Engineer: The target is bacterial small ribosomal subunit protein bS16: MSLRIRLARGGAKKRPFYRIVVADSRSPRDGRFIEKLGTFDPMLPRDHERRVVLKDERVKYWLGVGALPSDRVARFLGLSGLTEARKVPEQTKQAQPKAKAQERLREAEEKARAAAEAAASAEG

The starting design is a 65-residue minibinder: GFLEMYEKLFSLDMNDENFFDNALELMQNYYQEVKDKAEFTDKEQSVFFEKVDLMIELEEEMSEQ

Structure prediction before any mutation:
């Protein structure tokens, strides 16, 4: 069993909102999880006290059992003082994932740009 | 404005170790600026929210390998 602490999309609302959960790595990211450990609201300002909320003692427990945090969660843990600041993980330097990420971002840019241009034209 | 924000977003260096932090901060700051303005249409908001989710999900996907 490989335990991960990761983000899971919260709720059915359009506004982005994430739960921080511990789950089996084989489970779908937005599916079953073992325990909710906190929340992440990406729409709140960086310094907002509720942007990242962690159940400190529960997080410490699962880290002690050997659960591995995702890169994003690891940053939250470092900033909160639950762990030392992490070195940049090796996997962030992998060329193949960057190429996939660039392609998906490019597709999203085209969709967003077209929608923005349509909206701007209607107002202008 | 809206187009200007997306131009800034897609000019970010994907090789920067802080790329996702920079992207999320840029999008969050833009949202705070425009969330109560009529010029931020429902269509623009929907696309913007999808982009925020995409950014977060991509980072998580890259982290899992």
């Amino acid at each position: 069993m490989s335990l991960r602490i990761r983000l899971a999309r919260g709720g059915a609302k359009k506004r982005p909102f994430y739960r921080i959960v511990v789950a089996d790595s084989r489970s779908p990211r937005d599916g079953r999880f073992i325990e909710k450990l906190g929340t992440f609201d990406p729409m709140l300002p960086r310094d907002h006290e509720r942007r990242v909320v962690l159940k400190d003692e529960r997080v410490k427990y699962w880290l002690g059992v050997g659960a591995l945090p995702s890169d994003r969660v690891a940053r939250f843990l470092g900033l909160s003082g639950l762990t030392e600041a992490r070195k940049v993980p090796e996997q962030t330097k992998q060329a193949q994932p960057k190429a996939k990420a660039q392609e998906r971002l490019r597709e999203a840019e085209e969709k967003a740009r077209a929608a923005a241009e349509a909206a701007a034209s209607a107002e202008g | 404005g809206f187009l200007e924000m997306y131009e800034k977003l897609f000019s970010l260096d994907m090789n920067d170790e802080n790329f996702f932090d920079n992207a999320l901060e840029l999008m969050q700051n833009y949202y705070q600026e425009v969330k109560d303005k009529a010029e931020f249409t429902d269509k623009e908001q929907s696309v913007f929210f999808e982009k925020v989710d995409l950014m977060i999900e991509l980072e998580e996907e890259m982290s899992e390998q």

Where does it sit?

Analyst: Its third helix crosses the target's Pro16, Tyr18, Phe40, Pro42 and Met43, a largely nonpolar patch bordered by arginines. Its second helix reaches target Arg72 and Arg75, while its first and third meet the target helix bearing Leu105 and Ala112. All structures and outcomes here come from computation, not from measurement.

Engineer: Rank the binder with isoleucine in place of Met14, leucine in place of Asp53 and tyrosine in place of Ser63 against the start.

Analyst: The start is predicted to bind more strongly, so it stays. In the third helix, Asp53 forms a salt bridge with target Arg9 and a hydrogen bond with Tyr18. Leucine touches both but can form neither bond, a plausible cost. Tyr63 also trades a hydrogen bond to the backbone of target Asp71 for one to Lys93.

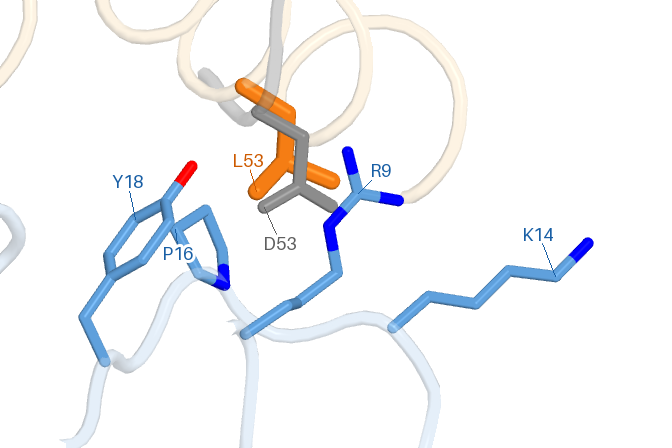
Leucine (orange) in place of Asp53 (gray), with target Arg9, Pro16 and Tyr18 in blue. Dashes in these pictures mark polar contacts in a single prediction; the text goes by what most predictions agree on, which may be fewer bonds.

Engineer: How do phenylalanine in place of Met5 and isoleucine in place of Met14 alter the interaction?

Analyst: The predicted interaction is enhanced, making this the best design so far. Position 5 has no lasting target contact, and the loop residue Ile14 meets target Ala101, Gln102 and Leu105 just as methionine does. These contacts leave the gain unexplained.

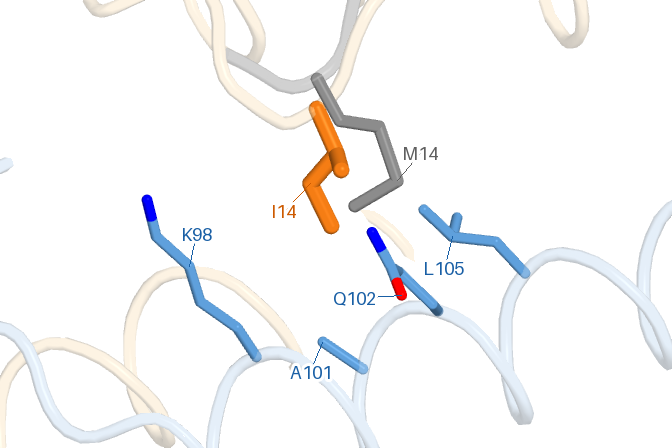
Isoleucine in place of Met14, near target Ala101, Gln102 and Leu105.

Engineer: Does that design bind better with histidine in place of Gln32 and threonine in place of Ile56?

Analyst: No, it is predicted to bind worse. His32 preserves the hydrogen bond to the backbone of target Met43. The likelier cause is the smaller, more polar Thr56, which still reaches target Tyr18 but loses Phe40 and Pro42.

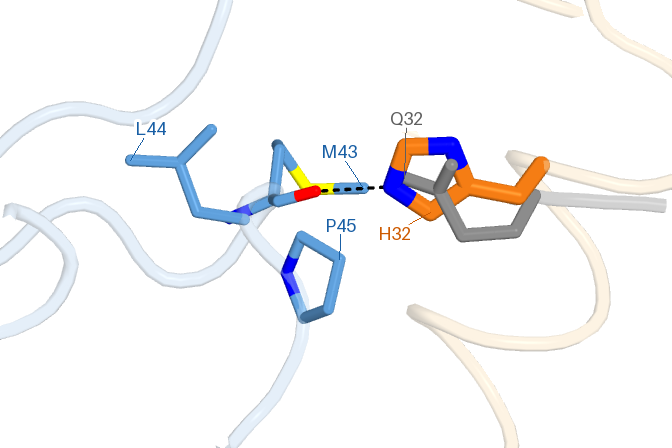
Histidine in place of Gln32, beside target Met43, Leu44 and Pro45.

Engineer: Which binds more strongly, the best design so far or a mutant with leucine in place of Phe10 and proline in place of Asp53?

Analyst: The best design so far, by a wide predicted margin. Leu10 retains contact with target Glu109. Pro53 gives up the bonds to target Arg9 and Tyr18 and, lacking a backbone amide hydrogen, may also distort the third helix.

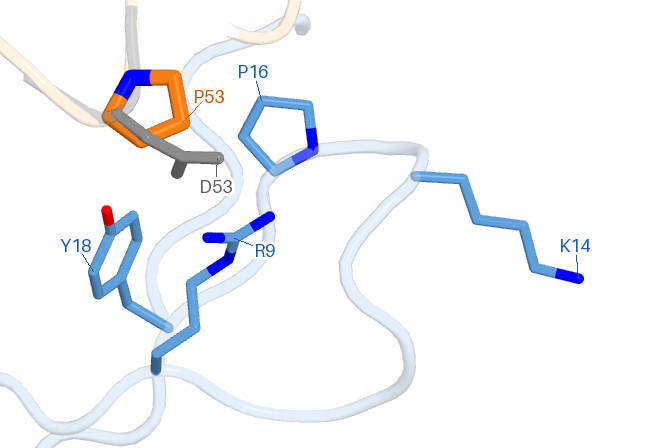
Proline in place of Asp53, with target Arg9, Pro16 and Tyr18.

Engineer: What happens with arginine in place of Tyr6, isoleucine in place of Lys51 and methionine in place of Glu59?

Analyst: Modelled binding is about the same, and the mutations are not kept. Met59 loses the salt bridge to target Arg72, Ile51 only grazes Ala112, and Arg6 nears the like-charged target Arg113. New contacts, including a bridge from binder Glu57 to target Arg104, may compensate.

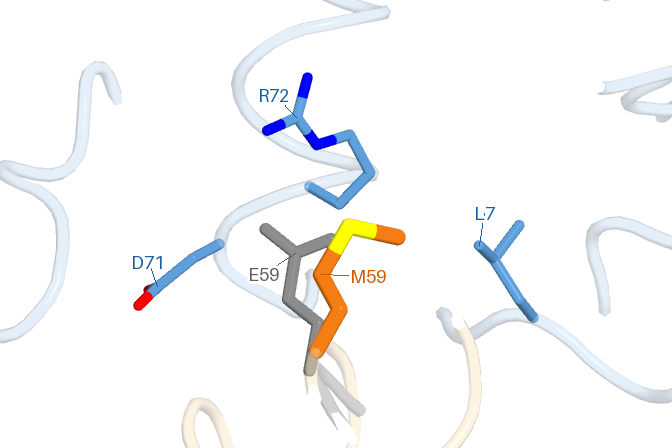
Methionine in place of Glu59, near target Leu7, Asp71 and Arg72.

Engineer: Is binding better with alanine in place of Val47, tyrosine in place of Asp53 and aspartate in place of Glu59?

Analyst: No, the prediction is far worse, and the binder shifts on the target. Asp59 still pairs with target Arg72, but Ala47 falls out of contact, and Tyr53 rests against target Arg9 and Tyr18 without aspartate's polar bonds. Either loss could contribute.

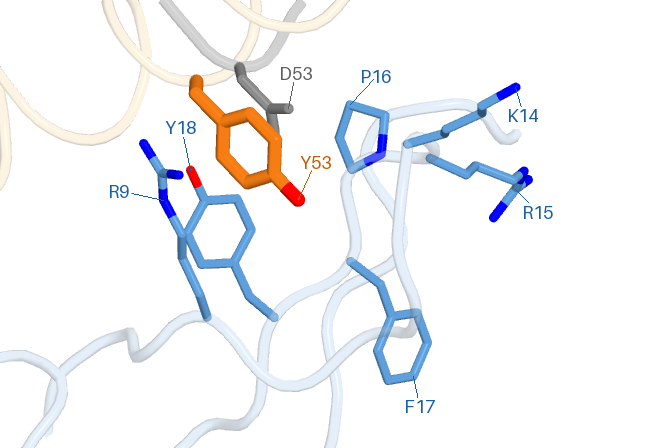
Tyrosine in place of Asp53, among target Arg9, Pro16 and Tyr18.

Engineer: Rank glutamine in place of Asp21 plus valine in place of Glu44 against the best design so far.

Analyst: The mutant is predicted to be far weaker. Asp21, in the second helix, pairs with target Arg72 and Arg75, while Glu44 touches Ala119. Neutralizing Asp21 could be the cause, but the mutant cannot be placed reliably, so its contacts are unknown.

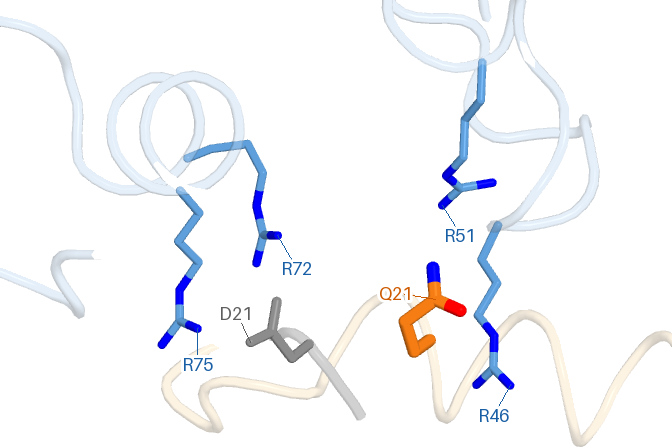
Glutamine in place of Asp21, overlaid on the earlier design's pose near target Arg72 and Arg75.

Engineer: How do tyrosine in place of Leu12 and phenylalanine in place of Met55 affect the interaction?

Analyst: They enhance it in the prediction, and both carry forward. Loop position 12 makes no consistent target contact. Position 55 lies against target Leu105 before and after; a rigid aromatic ring may cover that leucine better, though the two mutations' effects cannot be separated.

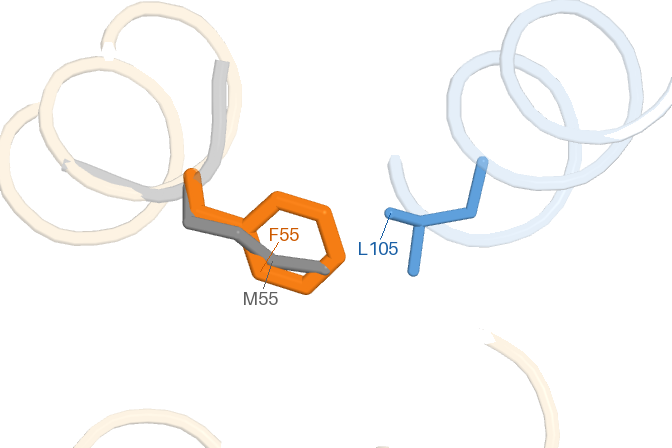
Phenylalanine in place of Met55, beside target Leu105.

Engineer: Do arginine in place of Phe10 and lysine in place of Gln28 improve binding?

Analyst: No, computed binding is much worse. Phe10, in the first helix, covers target Leu105, Ala108 and Glu109; arginine keeps only Glu109 and approaches the positive Arg113. Lys28 still lies along target Leu44 and Pro45 and adds Met43, but its charge may suit a loop carrying Arg46 poorly.

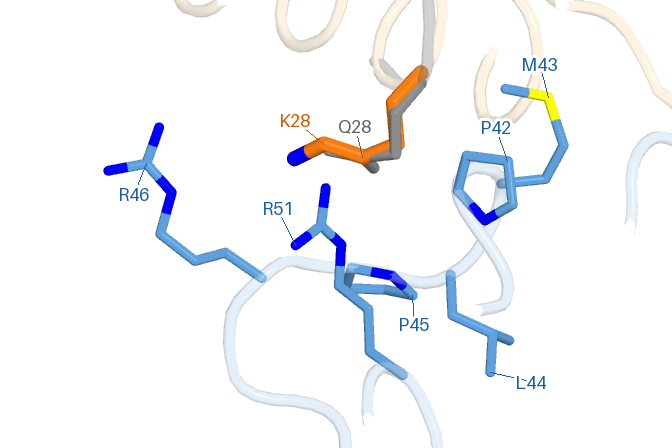
Lysine in place of Gln28, along target Met43, Leu44, Pro45 and Arg46.

Engineer: How does a mutant with isoleucine in place of Tyr6, lysine in place of Glu44 and leucine in place of Lys51 rank?

Analyst: It appears stronger in the prediction and becomes the best design so far. Lys44 gains a salt bridge to target Glu123, and binder Glu50 gains one to Lys111. Ile6 and Leu51 both offer aliphatic surface to target Ala112. Charge pairing and nonpolar fit may each help.

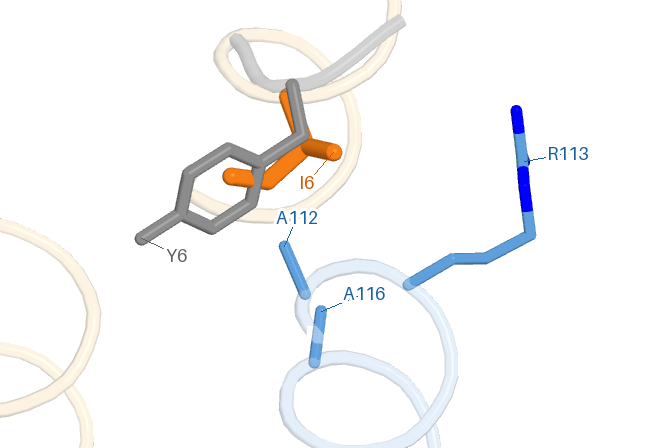
Isoleucine in place of Tyr6, near target Ala112, Arg113 and Ala116.

Engineer: What is the effect of threonine in place of Ile14, with tryptophan in place of both Lys43 and Val52?

Analyst: The predicted interaction is greatly diminished. That is despite Thr14 hydrogen bonding to target Lys98 and Gln102, and Trp43 reaching Ala115, Ala116 and Ala119. Trp52 meets the same target Pro16, Pro42 and Met43 as valine, so its bulk may crowd an already filled spot.

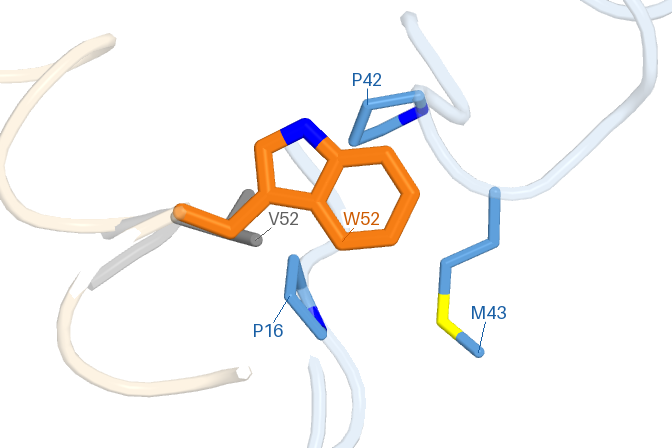
Tryptophan in place of Val52, against target Pro16, Pro42 and Met43.

Engineer: Does it bind better with tryptophan in place of Phe20 and glutamine in place of Glu61?

Analyst: No, predicted binding is about the same, and neither is adopted. Either ring at position 20 merely brushes target Arg72. Gln61 replaces salt bridges to target Arg29 and Arg104 with a hydrogen bond to Arg104, suggesting those bridges are dispensable.

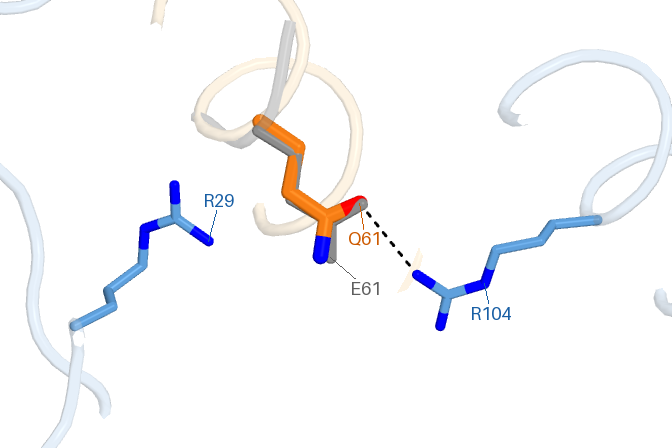
Glutamine in place of Glu61, with target Arg29 and Arg104.

Engineer: Rank arginine in place of Phe10 plus serine in place of Asp21 against the best design so far.

Analyst: The best design so far is expected to bind much more strongly. Arg10 again exchanges nonpolar contact for a position near target Arg113, and the neutral Ser21 loses the bridges to Arg72 and Arg75. Both changes plausibly mismatch this positive surface.

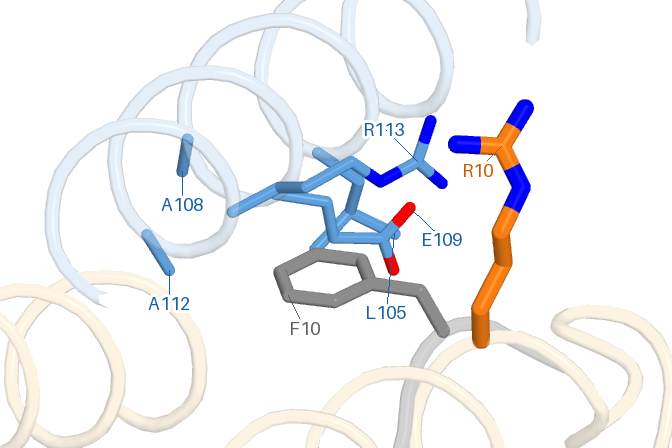
Arginine in place of Phe10, near target Leu105, Glu109 and Arg113.

Engineer: How do alanine in place of Val47, valine in place of Ile56 and lysine in place of Leu58 change things?

Analyst: They sharply weaken the modelled interaction. Ala47 loses target Ala112, Val56 loses Phe40 and Pro42, and Lys58 loses Leu105 while putting positive charge beside target Arg104. Each strips nonpolar contact from the third helix, so the cost may be shared.

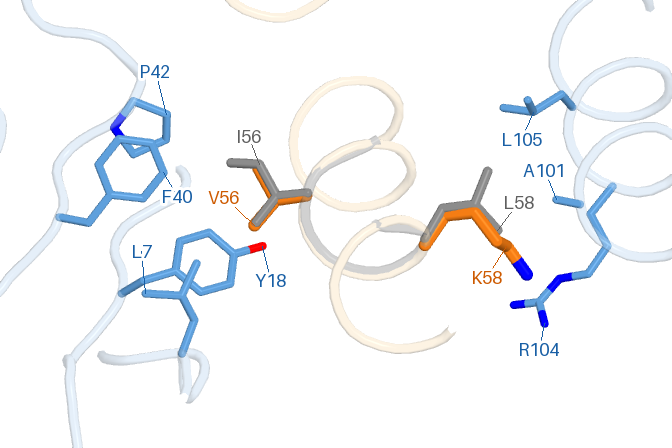
Valine in place of Ile56 and lysine in place of Leu58, with target Tyr18, Phe40, Pro42, Arg104 and Leu105.

Engineer: Is binding better with lysine in place of Gln28 and aspartate in place of Gln65?

Analyst: No, it is predicted to be far worse. The terminal position 65 hardly meets the target either way. Lys28 adds target Met43, but binder Leu24 loses Arg72 and Ile56 loses Phe40, as in the earlier Lys28 mutant. That recurrence suggests lysine disturbs the wider fit.

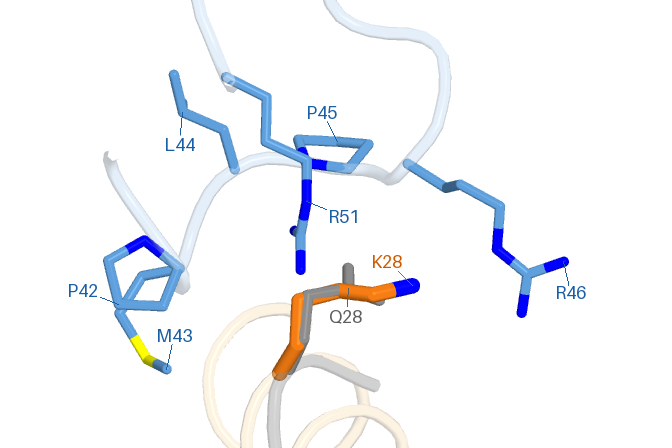
Lysine in place of Gln28, near target Met43, Pro45, Arg46 and Arg51.

Engineer: Which is stronger, the best design so far or one with aspartate in place of Glu25 and isoleucine in place of Lys43?

Analyst: Neither; they look equivalent in the prediction, so the design stays unchanged. The shorter Asp25 still pairs with target Arg46, and binder position 43 has no persistent contact as lysine or isoleucine.

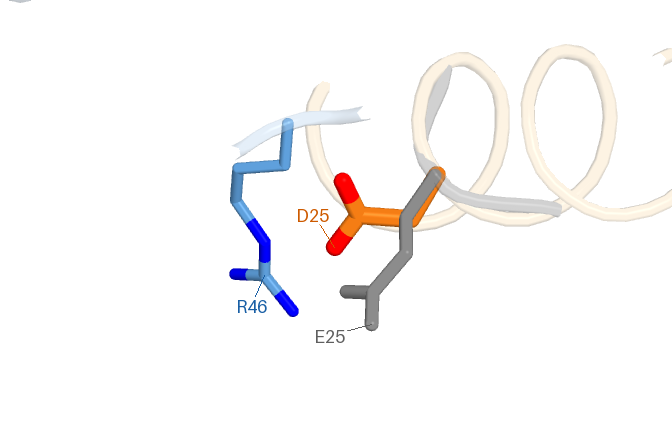
Aspartate in place of Glu25, beside target Arg46.

Engineer: What do valine in place of Glu7, isoleucine in place of Phe49 and glutamate in place of Asp53 do?

Analyst: They greatly diminish the computed interaction. Val7 forfeits a salt bridge to target Arg113, and Ile49 loses the ring's reach to Arg15 and Met43. Glu53 keeps the bridge to target Arg9 but loses Pro16 and the Tyr18 hydrogen bond, so length may matter alongside charge.

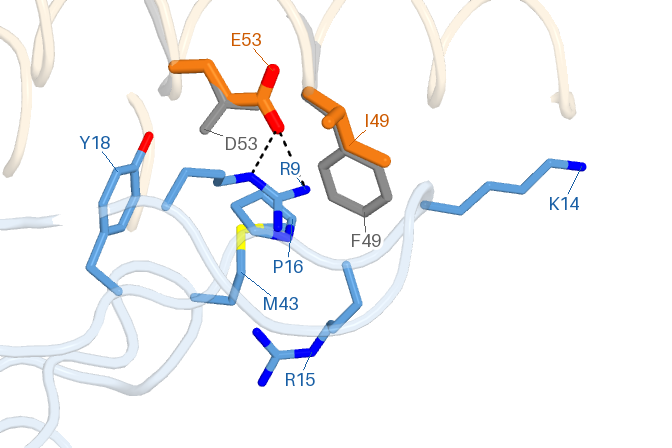
Isoleucine in place of Phe49 and glutamate in place of Asp53, with target Arg9, Arg15, Pro16, Tyr18 and Met43.

Engineer: Does tryptophan in place of both Val52 and Ile56 give better binding?

Analyst: No, predicted binding is much worse. Trp52 adds a hydrogen bond to target Tyr18, and Trp56 reaches Leu7 and Arg72 while leaving Pro42. However, binder Leu24, Gln28 and Phe48 lose their respective contacts with target Arg72, Pro45 and Met43, perhaps because the large rings wedge the surfaces apart.

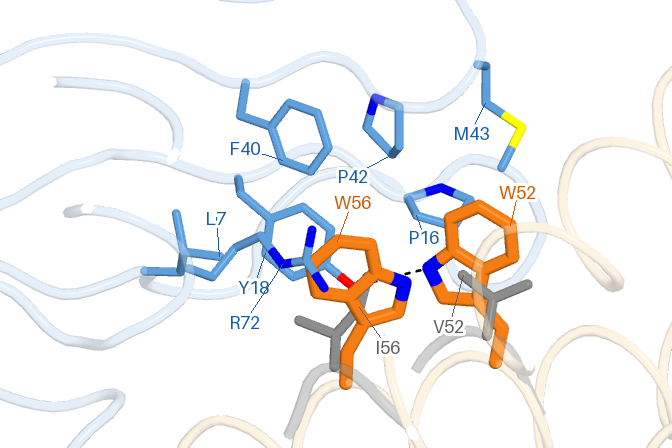
Tryptophan in place of Val52 and Ile56, among target Pro16, Tyr18, Phe40 and Pro42.

Engineer: Rank arginine in place of Phe10, glutamate in place of Asn15 and aspartate in place of Ser63 against the best design so far.

Analyst: The best design so far has the stronger predicted binding. Glu15 turns a hydrogen bond with target Lys98 into a salt bridge, but Asp63 sits against the negative target Asp71. Arg10 loses target Leu105 and Ala108 and approaches Arg106 and Arg113. Repulsion and lost packing probably outweigh the new bridge.

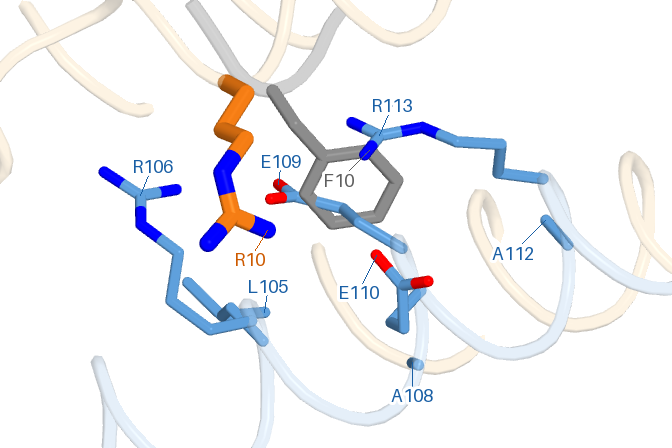
Arginine in place of Phe10, with target Leu105, Arg106, Glu109 and Arg113.

Engineer: Which design comes out best overall?

Analyst: The one carrying Phe5, Ile6, Tyr12, Ile14, Lys44, Leu51 and Phe55. It has a confidently modelled interface and is predicted to bind far better than the start: GFLEFIEKLFSYDINDENFFDNALELMQNYYQEVKDKAEFTDKKQSVFFELVDLFIELEEEMSEQ

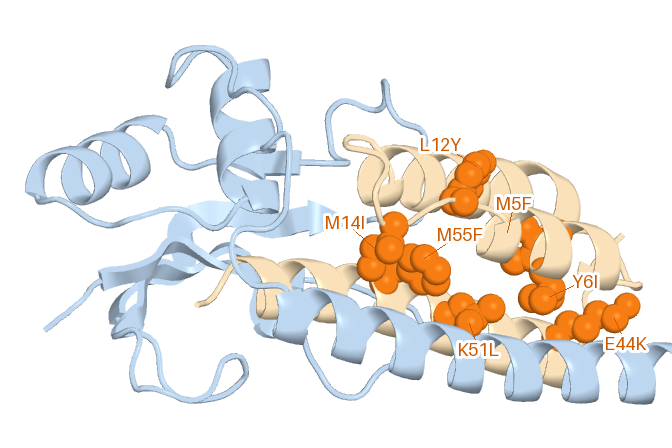
The final complex, with the target pale blue, the binder pale orange and side chains that differ from the start as orange spheres.

Engineer: What does this target want from a binder?

Analyst: The predictions favor closely fitted nonpolar side chains bordered by complementary charges, although the mutations come in groups, so individual roles are inferred. Binder Phe49, Val52 and Ile56 cover the patch formed by target Pro16, Tyr18, Phe40, Pro42 and Met43. Binder Phe10, Phe55 and Leu58 gather around target Leu105, while Ile6, Val47 and Leu51 meet target Ala112.

Among polar residues, they favor Asp53 for target Arg9 and Tyr18, Asp21 for target Arg72 and Arg75, a neutral Gln28, and probably Lys44 facing target Glu123. Binder position 25 appears to accept either acid, and the charges at 59 and 61 look less important.

They disfavor replacing Asp53, even with glutamate, neutralizing Asp21, shrinking Val47 or Ile56, putting tryptophan at 52 or 56, and adding positive charge at 10, 28 or 58, close to the target's arginines.